# A minibinder against ClpC1

The binder covers a mixed surface on the ATP-dependent Clp protease ATP-binding subunit ClpC1 from Micrococcaceae: a hydrophobic patch, formed by the end of a helix and the following loop, bordered by acidic and basic side chains. Every structure and outcome here is computed, and none of these binders has been made or assayed.

Target sequence: MFERFASDTRRIVGYAMDEARDSGDRRLGTEHLLLGALHEPTATGVLGVTLQQAHAAAACLDAAALQAVGLSVAGFEPTSKPAPGRKPPFSSGAKAVMATMVHRATRQHAKEITTADLLLSLLEREEQDPVTALLAAMNVDRDAVRQRLAAPL

Starting binder, 92 residues: MSRRERDARRRELEARIAELISRLEEMRRSGDADPDEVFRLFREMLFYLRRLGDPRLMERVLRYLRRRFSGLGGSRRFRDLLREFEEYLDRR

Backbone model:
């Protein structure tokens, strides 16, 4: 699967793995794919946000959700580092994004699966998806991003 | 279902989860909590978390439970319960 990925797309998946490990999450989710993408200039340029903004937005979403059930975020820092080399498995949403990327590239007879394929697939996620919430929290205009990704040059 | 109705349902589920968390913390602080009651409250709370449909919140609460109630890791029924919900999260 990853053999067809362009080099920056392959790096993004590696960054997403690091993001999932650093947060202590059991699964690599759609939000981690977005965080991974924001390590690359192509994605920050297209989305109009920085990785720092995305981390802040994710923290705010977690804090709000915990507060709603009477918990404080202060107690939820990881207490131990994850084992080196452990690869959290993909969530079902992240698997769907990966499948959509491959399907799009195959339908277009593309030689490589690009960062644009990843970003477009993330934008297709439903309203309740973690990545959709993260994009909304950063005030990302999804239609404007789609237009930028469709623009020829 | 309208956005107002969806939001009201979400707030109701959050309130029930918050109440159960409060009861679990009280039992933990007492230091003499009945293991059967703790298990019942865990199961009930996880049922409401699943109905809430917020997998990130569920994962955060599971992490909280493992840390605050780490002594229960020796109990087979607690391990089985947590595994059930971890498998549910894996399908998300």
């Amino acid at each position: 699967m990853f053999e067809r990925f362009a080099s920056d797309t392959r790096r993004i998946v590696g960054y997403a793995m690091d993001e999932a490990r650093d947060s202590g999450d059991r699964r690599l989710g759609t939000e981690h794919l977005l965080l991974g993408a924001l390590h690359e200039p192509t994605a920050t340029g297209v989305l109009g946000v920085t990785l720092q903004q995305a981390h802040a937005a994710a923290a705010c979403l977690d804090a709000a959700a915990l507060q709603a059930v009477g918990l404080s975020v202060a107690g939820f820092e990881p207490t131990s580092k994850p084992a080196p080399g452990r690869k959290p498995p993909f969530s079902s949403g992240a698997k769907a994004v990966m499948a959509t990327m491959v399907h799009r590239a195959t339908r277009q007879h593309a030689k490589e699966i690009t960062t644009a394929d990843l970003l477009l697939s993330l934008l297709e996620r439903e309203e309740q998806d973690p990545v959709t919430a993260l994009l909304a929290a950063m005030n990302v205009d999804r239609d404007a991003v789609r237009q930028r990704l469709a623009a020829p040059l | 279902m309208s956005r107002r109705e969806r939001d009201a349902r979400r707030r109701e589920l959050e309130a029930r989860i918050a109440e159960l968390i409060s009861r679990l913390e009280e039992m933990r602080r007492s230091g003499d909590a009945d293991p059967d009651e703790v298990f019942r409250l865990f199961r009930e709370m996880l049922f409401y978390l699943r109905r809430l449909g917020d997998p990130r919140l569920m994962e955060r609460v599971l992490r909280y439970l493992r840390r605050r109630f780490s002594g229960l890791g020796g109990s087979r029924r607690f391990r089985d319960l947590l595994r059930e919900f971890e498998e549910y999260l894996d399908r998300r």

In the starting model, binder helix 1 lies on target A68, V69 and L71. Helix 3 spans the hydrophobic patch and the target's acidic D25 and D62, while helix 4 reaches target R26. Each design modifies the baseline, meaning the best design so far.

1. I21->V shortens a helix 1 side chain resting on target V69 and L71. The design comes out ahead in the prediction and becomes the baseline. Valine keeps only the L71 contact, so the contacts do not explain the gain.

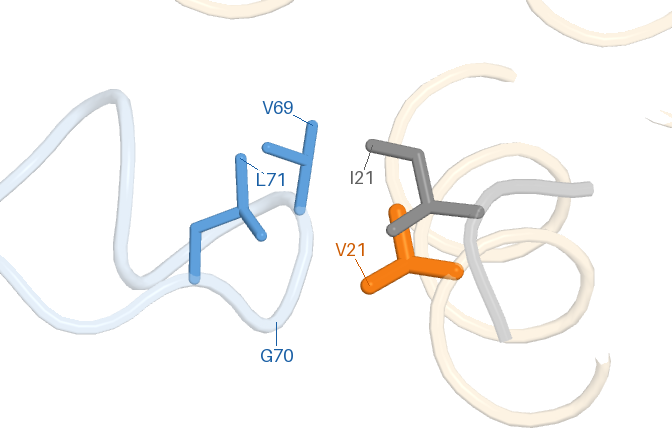
I21->V beside target V69, G70 and L71, with the old side chain gray, the new one orange and target residues blue. Dashes in these pictures mark polar contacts in a single prediction; the text counts only contacts that most of the models share.

2. E14->L, R56->N and E86->D alter helices 1, 3 and 4. E14 lies on target A68 and V69, R56 forms salt bridges with target D25, E31 and D62, and E86 meets target R26. The result is a predicted gain, and all three are kept. The binder shifts: L14 covers target A68, N56 hydrogen-bonds to the target Q128 backbone, and D86 pairs with R26. Removing a charge from the hydrophobic patch may help, though no change is isolated.

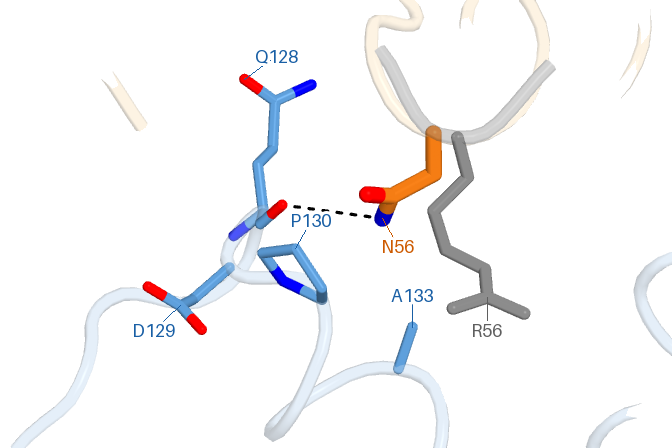
R56->N near target Q128, D129, P130 and A133, with the old binder laid onto the new pose.

3. E59->D, Y64->Q and R91->E come together. On helix 3, E59 sits near the like-charged target E31, and Y64 covers target L66, L71 and F76; on helix 4, R91 grazes target S92. This design falls far behind in the prediction. In a shifted pose, D59 pairs with target R26 and E91 brushes target R27, while Q64 reaches target G75 but leaves L66 and F76. Losing the aromatic ring there is a likely cost.

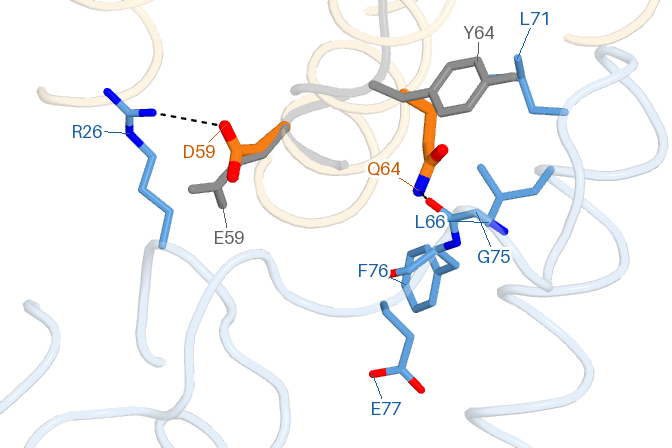
Y64->Q and E59->D with target R26, L66, L71, G75 and F76, the old binder superposed on the new pose.

4. L14->V shrinks the residue on target A68, and R67->E reverses a helix 3 charge at the edge of target P78 and T79. The predicted loss is large. No reliable pose emerges, so there are no contacts from which to read a cause.

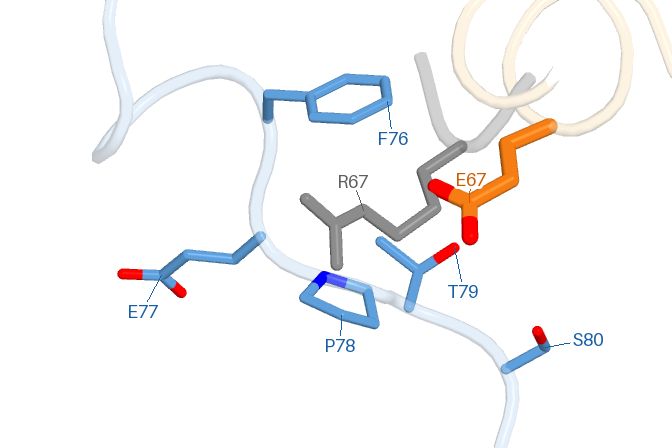
R67->E with the target stretch from F76 to S80.

5. L14->F and R67->Q revisit those positions, the leucine on target A68 and the arginine skimming target P78 and T79. The prediction puts the pair far behind. Yet F14 covers target A68 and V69, and Q67 meets target F76 and hydrogen-bonds to the T79 backbone. These reasonable contacts leave the loss unexplained.

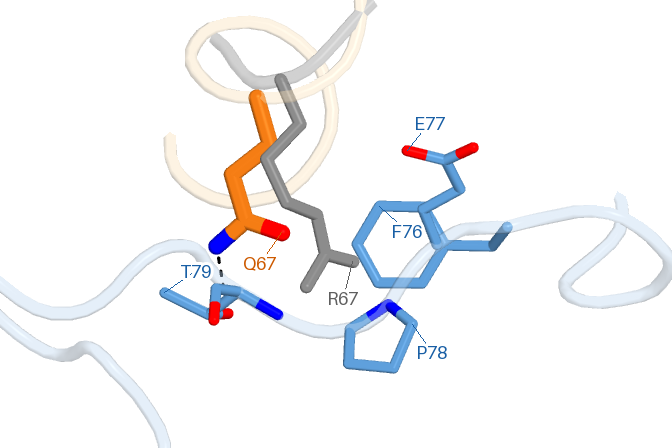
R67->Q beside target F76, E77, P78 and T79.

6. L57->W enlarges a helix 3 residue seated on target A65, while R91->S trims one just reaching target S92. A large predicted loss follows. W57 lies over target A68 and V69 instead, S91 has no lasting contact, and binder Y64 loses target L71. The indole may be too bulky for the leucine's seat.

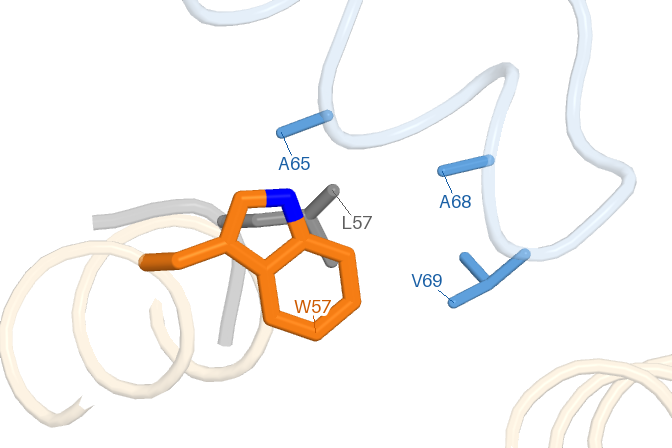
L57->W with target A65, A68 and V69.

7. I17->V changes a helix 1 contact with target V69, and L57->F changes the contact with target A65. The prediction is about level, so the baseline stays. V17 still meets V69, and F57 spreads over target A65, A68 and V69. Contacts lost at target D62 and S92 may offset that wider coverage.

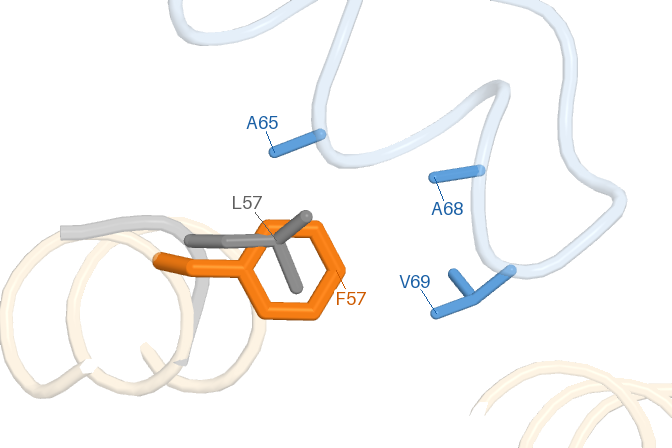
L57->F with target A65, A68 and V69.

8. P55->L replaces a helix 3 proline against target Q128, and Y64->F removes the hydroxyl from the ring on target L66, L71 and F76. Together they give a predicted gain and are carried forward. L55 still touches Q128 and adds a hydrogen bond to it through its own backbone, while F64 keeps all the tyrosine's partners. Either the backbone freed from proline or the less polar ring could be responsible.

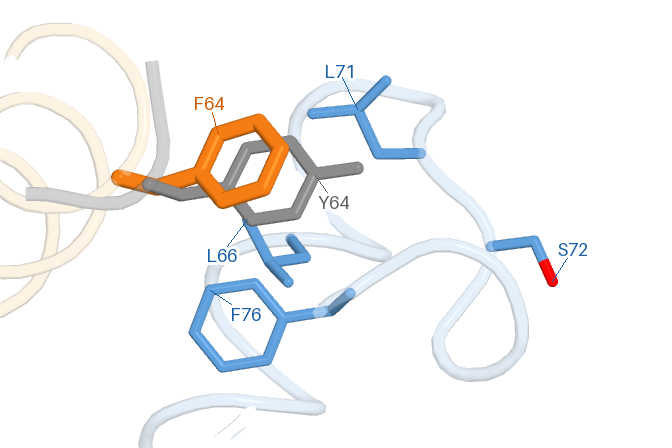
Y64->F among target L66, L71, S72 and F76.

9. N56->Q and D86->E each add a methylene, alongside R92->Q at the binder's C-terminus. N56 bonds to the target Q128 backbone, D86 pairs with target R26, and R92 leans on target P130. The design lands far behind in the prediction and cannot be placed with confidence. Longer side chains might misalign the polar contacts, but that is conjecture.

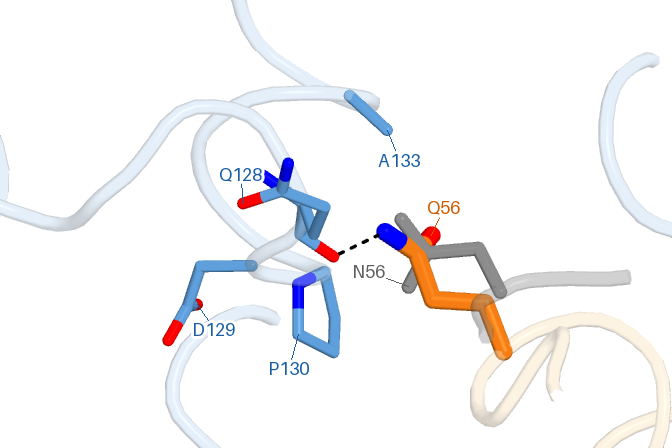
N56->Q near target Q128, D129, P130 and A133.

10. R66->S and R67->E remove neighboring helix 3 arginines, the first pressed against the like-charged target R26, the second bonded to the target S23 backbone. The outcome is a large predicted loss, with no trustworthy pose. Both designs containing E67 end this way, suggesting that an acid is unwelcome here, although it never appears alone.

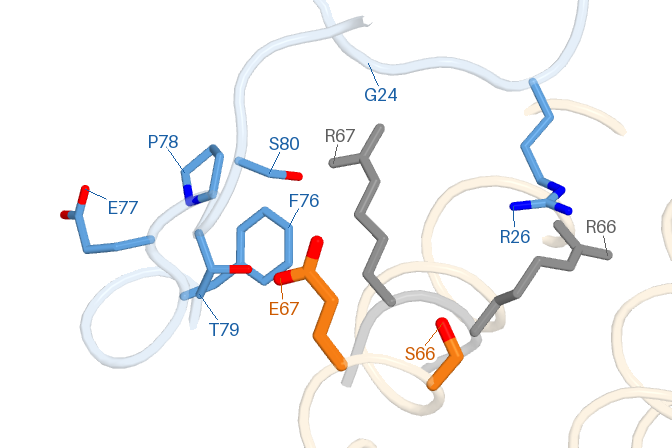
R67->E and R66->S with target G24, R26 and F76 through S80.

11. This design combines L55->I, R60->K and D90->E. L55 holds target Q128. R60, on helix 3, pairs with target D62, lies along L61 and A65, and bonds to the A58 backbone. D90, on helix 4, engages target R27, S91 and S92. The combination comes out behind in the prediction. The pose moves, I55 leaves Q128, K60 retains only D62 and A65, and E90 turns to target R26, R86 and P89. Since every charge is preserved, side-chain shape and hydrogen-bond geometry probably matter.

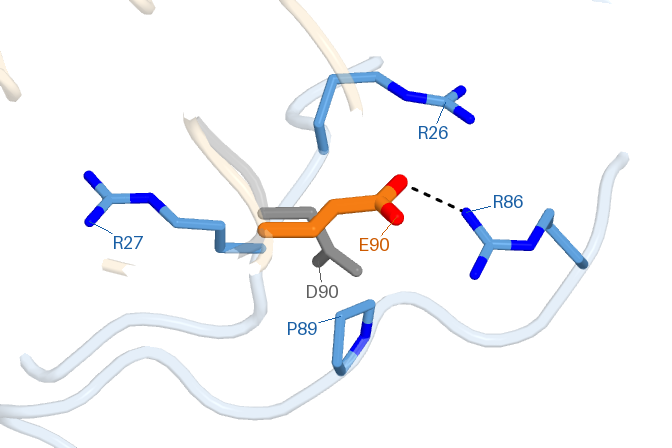
D90->E with target R26, R27, R86 and P89, the old binder overlaid on the new pose.

12. N56->K replaces the amide bonded to the target Q128 backbone, and E59->G removes the acid near target E31. In the prediction, this trails the baseline by a wide margin. K56 rests on target Q128 and A133, G59 finds no stable partner, and binder G53 and L55 lose their backbone bonds to Q128. That disruption, or glycine's tendency to destabilize helices, could account for it.

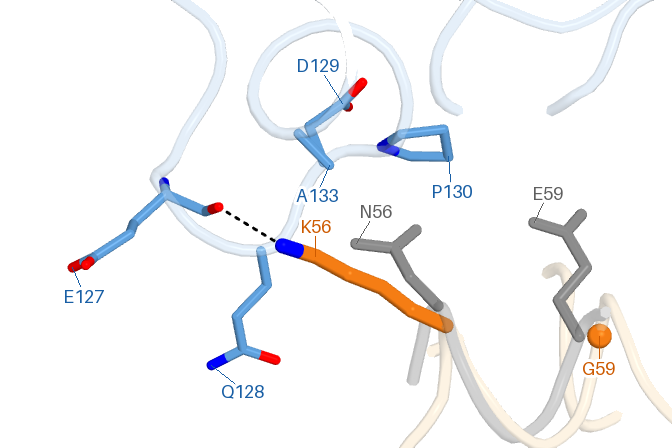
N56->K and E59->G near target E127 through P130 and A133.

13. A18->S adds a hydroxyl to a helix 1 residue on target V69, and E59->R reverses the charge near target E31. The pair comes out ahead in the prediction and joins the baseline. S18 bonds to the V69 backbone, while R59 bonds to the target Q128 backbone and lies along P130. Binder F64 leaves target L71 and meets D62. The new hydrogen bonds and relief of charge repulsion may both contribute.

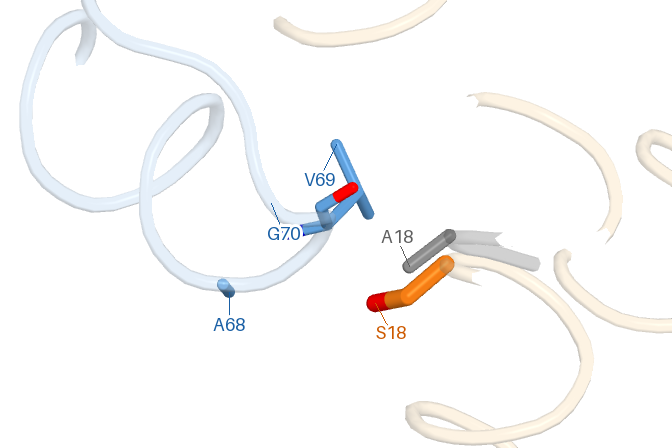
A18->S beside target A68, V69 and G70.

14. E25->A, R59->Y and R63->T each remove a charge. E25, on helix 1, touches target L71; R59 holds target Q128 and P130; and R63, on helix 3, bridges target D25 and D62. They bring a large predicted loss. A25 meets target F76, Y59 keeps only P130, and T63 scarcely reaches D25. The missing salt bridges and Q128 bond are plausible causes.

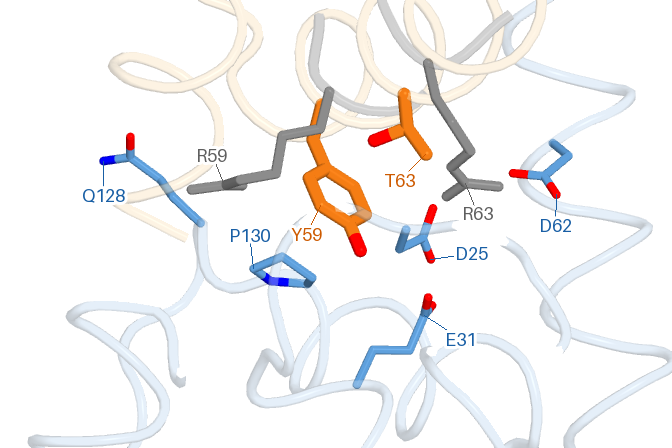
R59->Y and R63->T with target D25, E31, D62, Q128 and P130.

15. F64->I replaces the ring on target D62, L66 and F76, and R66->K alters the residue against target R26. The design falls behind in the prediction. I64 keeps L66 and F76, K66 makes no consistent contact, and binder S18 loses its bond to target V69. A branched side chain may fill this patch less well than a ring, though the lysine could share the cost.

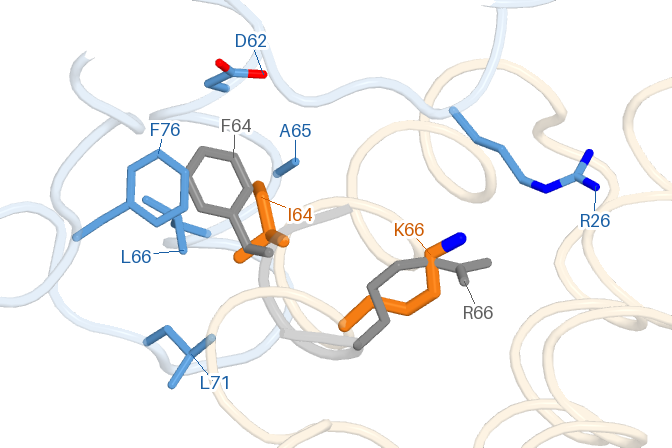
F64->I and R66->K with target R26, D62, L66 and F76.

The best overall is design 13, which comes out far ahead of the start in the prediction and has a confidently modelled interface. It carries E14->L, A18->S, I21->V, P55->L, R56->N, E59->R, Y64->F and E86->D.

Final binder sequence: MSRRERDARRRELLARISELVSRLEEMRRSGDADPDEVFRLFREMLFYLRRLGDLNLMRRVLRFLRRRFSGLGGSRRFRDLLREFDEYLDRR

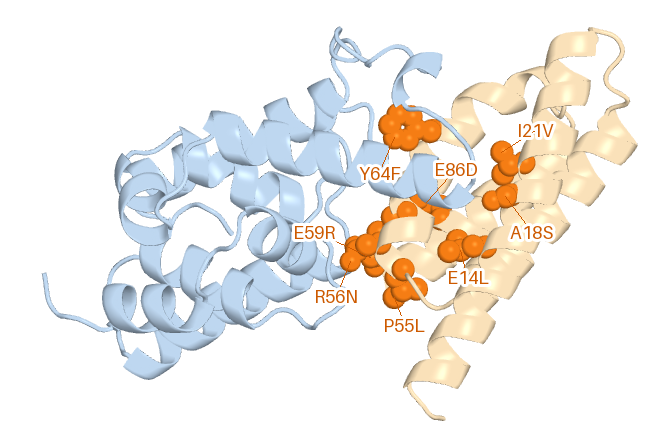
The final complex, with the target pale blue, the binder pale orange and side chains that differ from the start as orange spheres.

Only I21->V is tested alone, so most preferences are inferred from grouped changes. Over target A65, A68, V69 and L71, the predictions favor moderately sized hydrophobic residues: binder L14, I17, V21, L57 and V61, with S18 bonding to the adjacent target backbone. They also favor phenylalanine at binder position 64, against target L66 and F76.

Around that patch, they favor polar groups of the appropriate reach. Binder N56, R59 and the backbones of G53 and L55 hold target Q128. Arginines at binder positions 60 and 63 meet the target's D62 and D25, and aspartates at 86 and 90 meet its R26 and R27.

The predictions disfavor designs that put tryptophan at binder position 57, lengthen N56, remove the ring at 64, or replace the helix 3 arginines at 59, 60, 63, 66 and 67, even where the charge is kept or the existing contact looks marginal.